# Mutating a nanobody against archaeal ribosomal protein eL33

Target, the archaeal large ribosomal subunit protein eL33: MKGAVISIRRGLKRQYPNQAILVIKGVNSFNEACRLIGRKVILTLNSNKRIIGKIIRAHGKKGKVIARFRKPLPGQVIGTKVEIL

Starting nanobody, numbered sequentially along the chain: QVQLVESGGGLVQPGGSLRLSCVDSRSNSNIFRDNWYRQAPGKERELVAALIFGTVALYADSVKGRFTISRDNAKNTVYLQMRDLKPEDTAVYYCNLEEEYPRGPPPWGQGTQVTVSS

Predicted starting complex, target first:
Amino acid sequence: MKGAVISIRRGLKRQYPNQAILVIKGVNSFNEACRLIGRKVILTLNSNKRIIGKIIRAHGKKGKVIARFRKPLPGQVIGTKVEIL
Amino acid sequence: QVQLVESGGGLVQPGGSLRLSCVDSRSNSNIFRDNWYRQAPGKERELVAALIFGTVALYADSVKGRFTISRDNAKNTVYLQMRDLKPEDTAVYYCNLEEEYPRGPPPWGQGTQVTVSS
Repeated sequence: MKGAVISIRRGLKRQYPNQAILVIKGVNSFNEACRLIGRKVILTLNSNKRIIGKIIRAHGKKGKVIARFRKPLPGQVIGTKVEIL
Repeated sequence: QVQLVESGGGLVQPGGSLRLSCVDSRSNSNIFRDNWYRQAPGKERELVAALIFGTVALYADSVKGRFTISRDNAKNTVYLQMRDLKPEDTAVYYCNLEEEYPRGPPPWGQGTQVTVSS
């Protein structure tokens, strides 16, 4: 299933550089997002290198999710396609 | 065979508005991301706005609050509504539509000129 990075997660006093907010095609509600928690996420960089992550929680009420990746994310990943397995 | 047609450009005064249109004559396809780019003379083409799955818009910092990207699926048309135009917005504007399952590199149209001057 397809998604995209729409932002890098920020807290009140800190950033979470290895966590991103994702939009997922066809996922439009909190309940749908919750069913995806635990799924693997693959981000493919322009260099064809892959960063592996996992959906860790729903974000808001419109089907967005937070994924945690194994590496910090460069800012250039915003708008980049991801695969959810 | 593959054709993107941008339109709606023109000459406007600072503070003016234009709405650009992009019509894709290809068969309907699942679009991952609608993009508007611009290129000023002597500069690299830069992303201005993107619309992901027709739902989430992203904007360059220089145009946030002034430009709005949208799509009309029935007309297979992407829009860029530009308000409060500034001389630095002067450029050729291009649309570029990325398919969910690409059949090749996304094509480029000829673009539409936007000129903002007194």

All structures and outcomes here are computed predictions, untested by experiment.

## E100Q

With E100Q, predicted affinity fell. In the parent, the best design so far, Glu100 of CDR3 formed a salt bridge with target Lys25, packed against it, and made a backbone hydrogen bond to target Lys81. The mutant had no reliable pose. Glutamine is similar in shape but uncharged, so it probably gave up the salt bridge without offering anything in return.

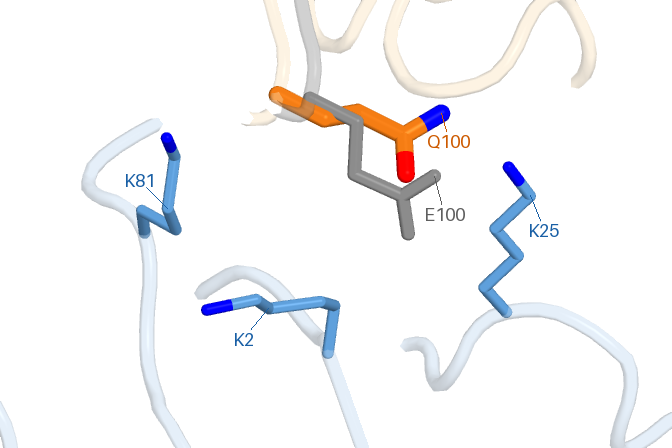
E100Q near target Lys2, Lys25 and Lys81, with the old side chain gray, the new one orange and target residues blue. The close-ups each come from a single predicted structure, whose polar contacts are dashed; the text follows the consensus of the predictions, so the two can differ.

## R33L and F53L

This mutant was far less likely to bind, by the model. Arg33 in CDR1 had donated a hydrogen bond to the backbone of target Gly79, while Phe53 in CDR2 lay against target Lys2, Gly3 and Lys25. Leucine's side chain offers neither a donor nor a flat ring. No dependable pose emerged, and either mutation could have been responsible.

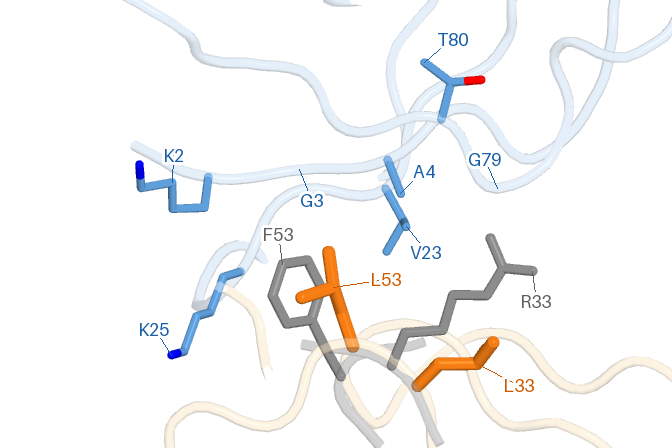
R33L and F53L with target Lys2, Gly3, Lys25 and Gly79.

## N30H

N30H left predicted affinity about the same. Asn30 in CDR1 only grazed target Lys25, as did histidine, suggesting that this position contributed little. The parent was kept.

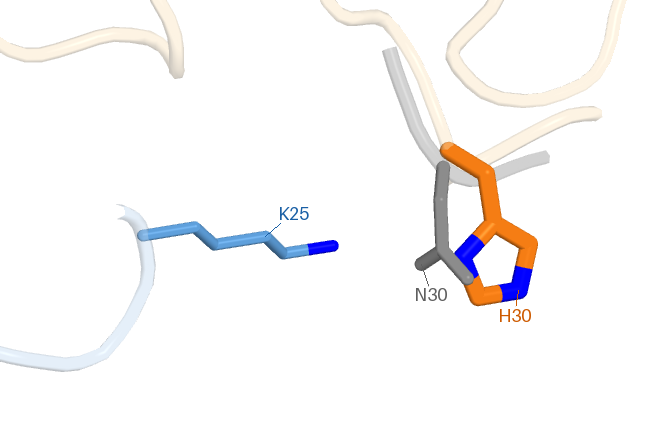
N30H beside target Lys25.

## F32L and L58A

Predicted affinity dropped sharply with F32L and L58A. Phe32 in CDR1 had rested on target Ala4 and Lys81, and Leu58 in CDR2 on target Ile78. Both mutations removed nonpolar bulk, which may explain why the mutant could not be placed with confidence, though their effects were not separated.

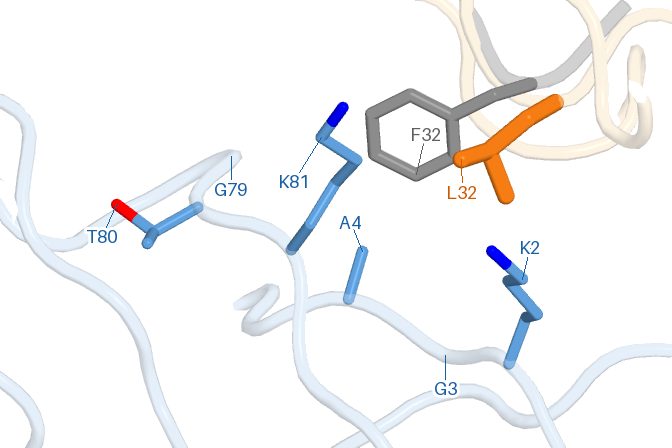
F32L near target Ala4 and Lys81.

## V56T and E98R

Predicted affinity rose, and this mutant became the parent. Val56 in CDR2 had touched target Ile6 and Val23; threonine, similar in shape but bearing a hydroxyl, kept only Ile6. The binder's Leu58 left target Ile78 and now lay against Ile6. Position 98 in CDR3 made no lasting target contact as either glutamate or arginine. These contacts did not explain the gain, and neither mutation could be credited alone.

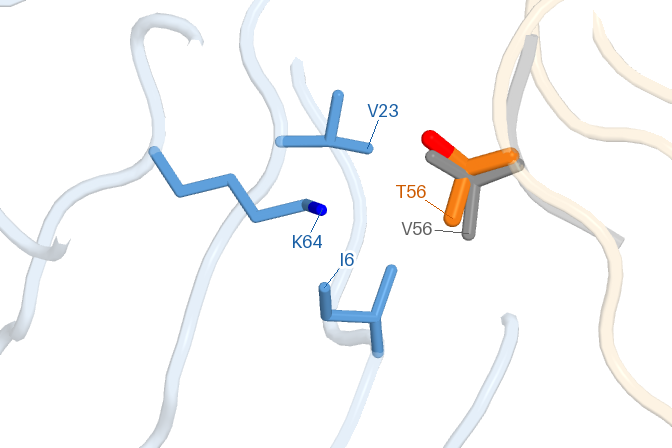
V56T with target Ile6, Val23 and Lys64.

## F53H and L58W

By the model, this pair made binding much less likely. Histidine put a smaller, more polar ring where Phe53 had met target Lys2, Gly3 and Lys25. Tryptophan added considerable bulk where Leu58 had met target Ile6. Poorer packing or crowding was plausible, but the pose was too uncertain to tell.

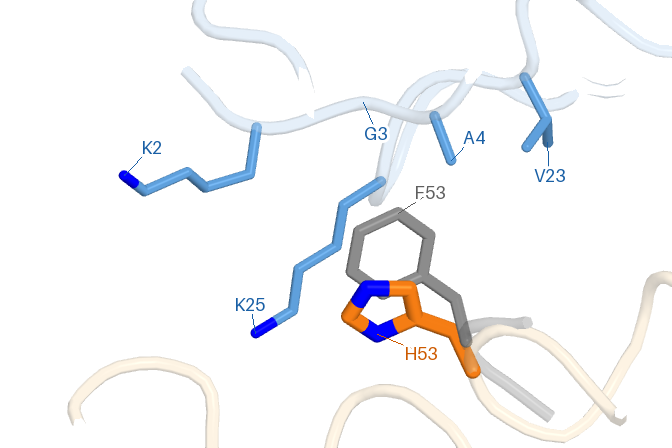
F53H, laid onto the parent's pose, near target Lys2, Gly3 and Lys25.

## L58R and Y101F

A large fall in predicted affinity followed L58R and Y101F. Arginine brought a charge to the nonpolar contact with target Ile6. In CDR3, Tyr101, which had leaned on target Lys2, lost its hydroxyl. The charge seemed the more disruptive change, but that was only an inference from a double mutant without a trustworthy pose.

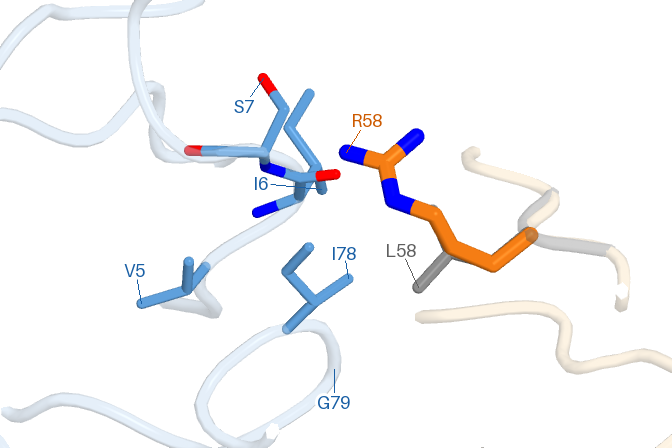
L58R, laid onto the parent's pose, near target Ile6 and Ile78.

## F53P

F53P was much less likely to bind, according to the model, and yielded no settled pose. Proline removed the aromatic ring that had covered target Lys2, Gly3 and Lys25. It also restricts the backbone, so it may have distorted CDR2.

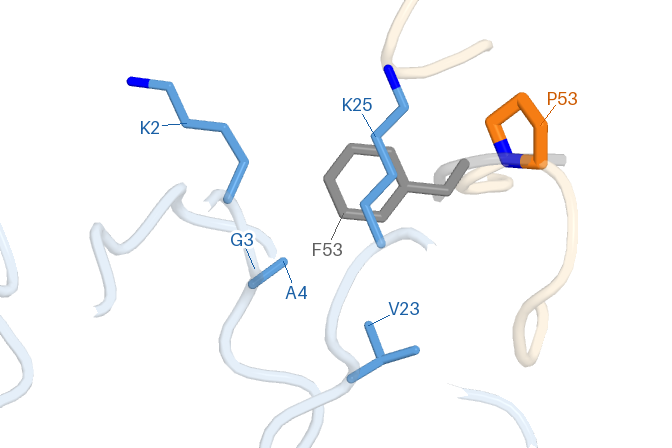
F53P, laid onto the parent's pose, beside target Lys2, Gly3 and Lys25.

## R33T

Predicted affinity fell steeply with R33T, and the model could not place the binder reliably. Threonine can donate a hydrogen bond, but it was probably too short to reach the backbone of target Gly79 as Arg33 had.

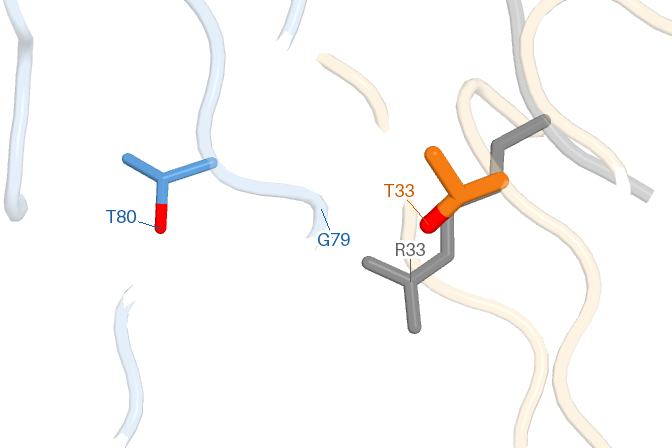
R33T near target Gly79 and Thr80.

## F32E

The model rated F32E far less likely to bind and found no convincing pose. Phe32 had packed against target Ala4 and Lys81. Glutamate might seem a natural partner for lysine, but much of a lysine side chain is hydrocarbon, and this spot apparently needed nonpolar cover more than an opposite charge.

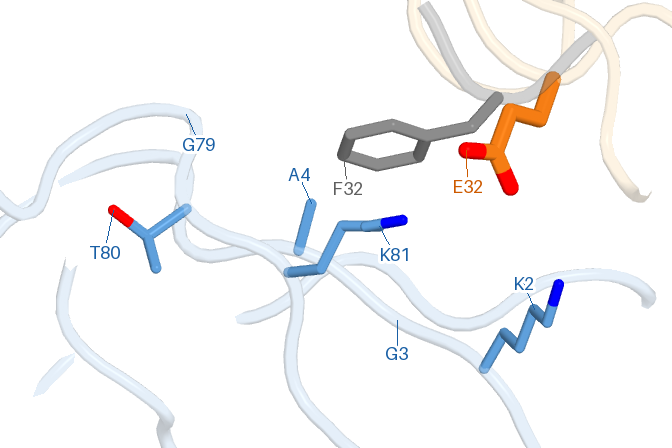
F32E near target Ala4 and Lys81.

## R33N and F53I

Together, these mutations greatly lowered predicted affinity and left the pose unresolved. Asparagine lacks the length with which Arg33 had reached target Gly79, and isoleucine lacks the flat face that Phe53 had presented to target Lys2, Gly3 and Lys25. Either loss might have been enough.

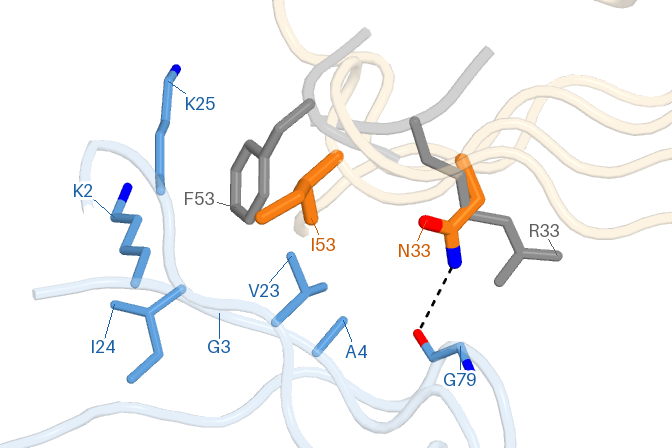
R33N and F53I with target Lys2, Gly3, Lys25 and Gly79.

## T55D and L58V

This mutant's predicted affinity was far below the parent's. Aspartate placed a charge in CDR2 where Thr55 had just brushed target Val23, and valine shortened the side chain that had reached target Ile6. Both changes could have weakened packing on this nonpolar patch, but no firm pose was available to distinguish them.

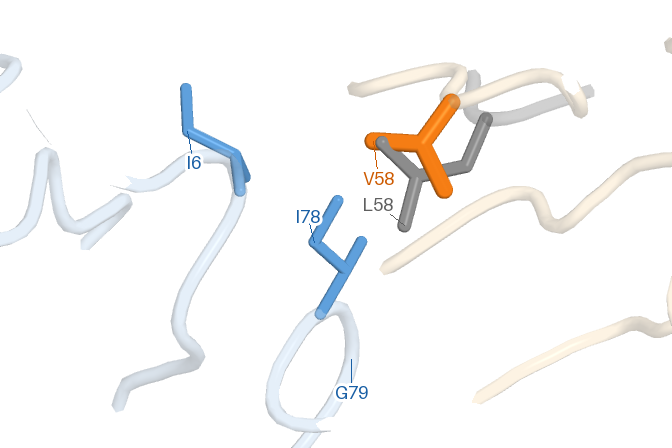
L58V near target Ile6, Ile78 and Gly79.

## E100W

E100W raised predicted affinity greatly and became the new parent. Tryptophan gave up glutamate's salt bridge with target Lys25, kept the backbone hydrogen bond to Lys81, and spread across target Lys2, Gly3, Lys81 and Val82. Elsewhere, the binder's Phe53 gained target Val23, while Phe32 lost target Ala4 and Tyr101 lost target Lys2.

Glycine leaves backbone exposed, and lysines offer long hydrocarbon stems, a combination well suited to a broad ring. That packing probably outweighed the lost salt bridge, a compensation glutamine had apparently been unable to supply.

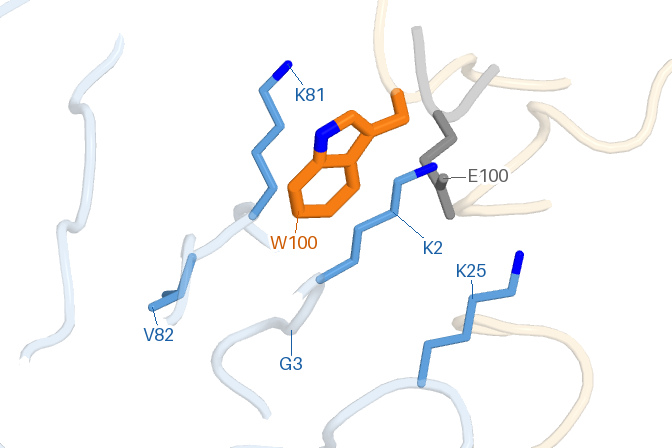
E100W with target Lys2, Gly3, Lys25, Lys81 and Val82.

## F53V

With F53V, binding became less likely by the model. Phe53 had spanned target Lys2, Gly3, Val23 and Lys25, whereas valine reached only Val23, and the pose shifted. The binder's Ser29 gained a backbone hydrogen bond to target Lys25, and Thr56 bonded to the backbone of target Ile6. Its Ile52 moved from target Ala4 to Gly79, and Leu58 lost Ile6. The new bonds apparently did not make up for the lost packing.

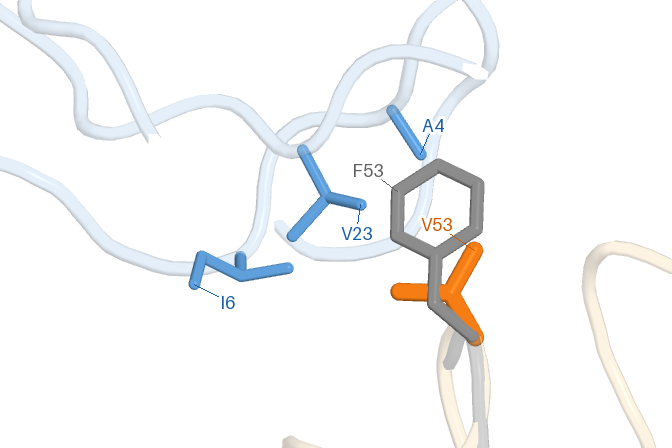
F53V near target Ala4, Ile6 and Val23, with the parent laid onto the new pose.

## F32M and L58I

Predicted affinity declined with this pair. Methionine preserved Phe32's contact with target Lys81, and isoleucine kept Leu58's contact with target Ile6 while adding Ile78. The contacts offered no clear reason for the decline, although the altered shape of either side chain may have fitted less well.

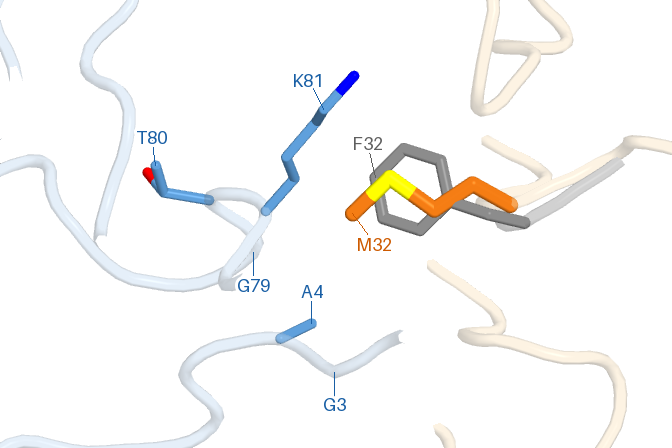
F32M near target Ala4 and Lys81.

## I52Y and T55I

The mutant carrying I52Y and T55I was less likely to bind, by the model. Ile52 in CDR2 had packed on target Ala4 and Val23, and tyrosine extended this to Ile6 and Gly79. Position 55 traded a glancing contact with target Val23 for one with Asn28. Meanwhile, the binder's Thr56 moved from target Ile6 to Val23, and Trp100 lost target Gly3. The larger side chains may have gained contact at their neighbors' expense.

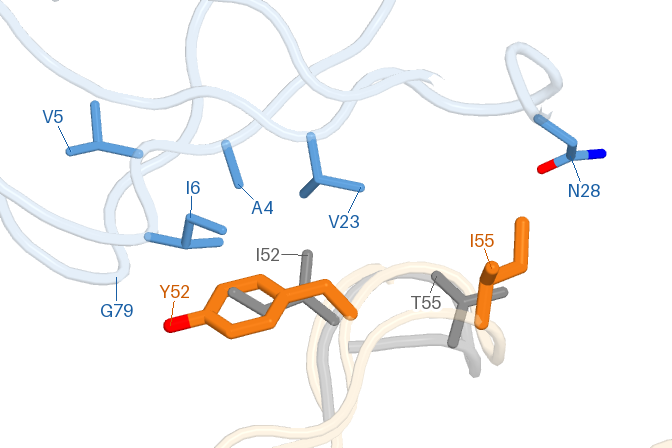
I52Y and T55I with target Ala4, Ile6, Val23, Asn28 and Gly79.

## W100L

W100L cut predicted affinity sharply. Leucine kept the backbone hydrogen bond to target Lys81 and touched Lys2 and Lys25, but lost tryptophan's packing on Gly3, Lys81 and Val82. The binder's Phe32 regained target Ala4 and Tyr101 regained target Lys2, without rescuing the mutant. This suggested that the ring's breadth mattered, beyond simply being hydrophobic.

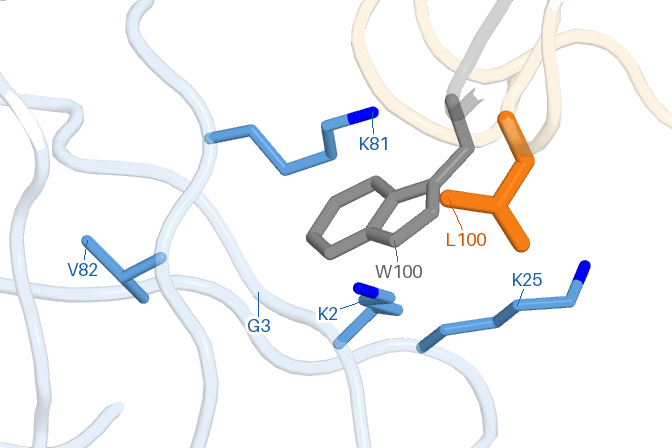
W100L with target Lys2, Gly3, Lys25, Lys81 and Val82.

## F53I

On its own, F53I made binding far less likely by the model. Isoleucine retained Phe53's contacts with target Gly3, Val23 and Lys25, and exchanged Lys2 for Ala4. The binder's Tyr101 picked up target Lys2, but Ile52 lost target Ala4 and Leu58 lost target Ile6. As with valine, a branched side chain seemed to unsettle the rest of CDR2, though the contacts did not show why isoleucine cost more.

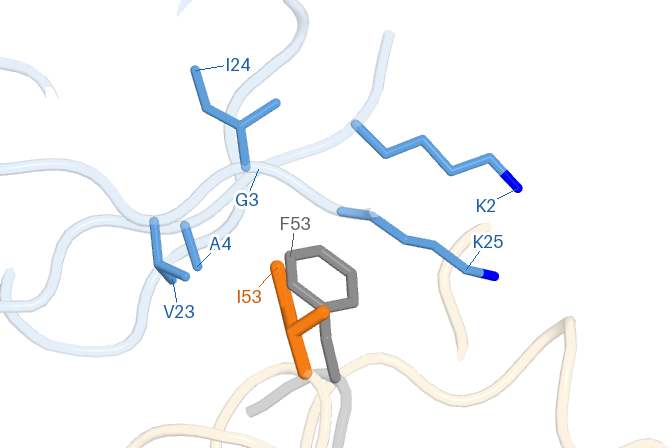
F53I with target Lys2, Gly3, Ala4, Val23 and Lys25.

## T56S

Predicted affinity held roughly steady with T56S. Serine, lacking threonine's methyl group, touched target Val23 instead of Ile6, while the binder's Leu58 gained target Ile78. These small exchanges may have balanced out, and the parent was retained.

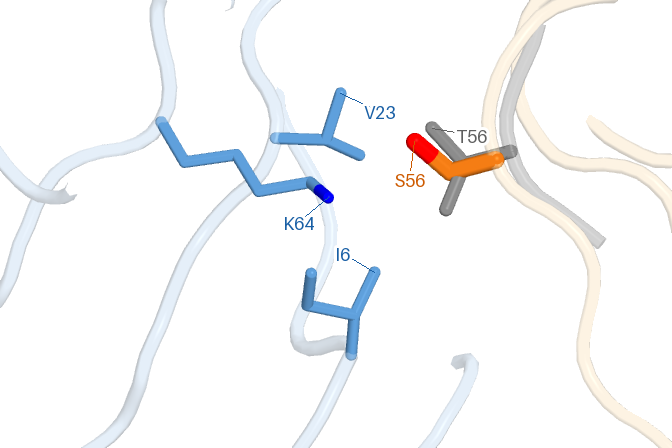
T56S with target Ile6, Val23 and Lys64.

## The best design and what eL33 wants

The best design carried V56T, E98R and E100W. Its predicted affinity was far above that of the starting nanobody, with moderate confidence in the modelled interface.

Final sequence: QVQLVESGGGLVQPGGSLRLSCVDSRSNSNIFRDNWYRQAPGKERELVAALIFGTTALYADSVKGRFTISRDNAKNTVYLQMRDLKPEDTAVYYCNLREWYPRGPPPWGQGTQVTVSS

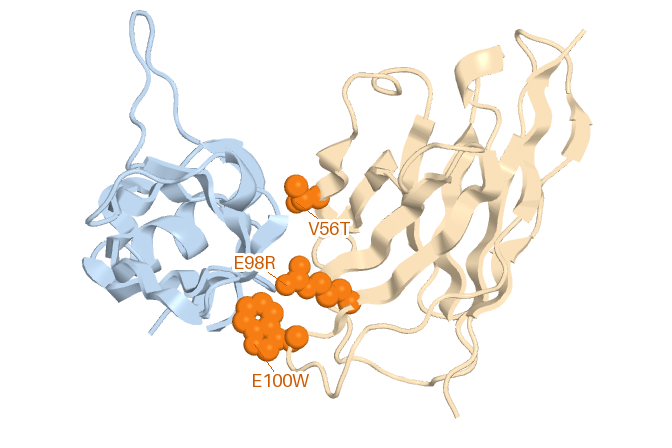
The final complex, with the target pale blue, the binder pale orange and side chains that differ from the start shown as orange spheres.

The predictions favored broad aromatic side chains over the target's strand surface: binder Trp100 across Lys2, Gly3, Lys81 and Val82, and binder Phe53 across Lys2, Gly3, Val23 and Lys25. In CDR1, they favored Phe32 against target Lys81 and a long donor, Arg33, reaching the backbone of target Gly79.

In CDR2, they favored keeping medium-sized nonpolar side chains, with Ile52 on target Ala4 and Val23 and Leu58 on target Ile6, although these were only ever mutated alongside other positions. Position 56 accepted threonine or serine, and position 30 tolerated histidine. Arg98 came with a predicted gain, but its own contribution remained unknown.

The changes to avoid, by the model, were replacing the rings at 53 or 100 with smaller side chains, shortening Arg33, and putting an acid at 32. Despite its many lysines, this site appeared to reward flat, close packing more than charge pairing.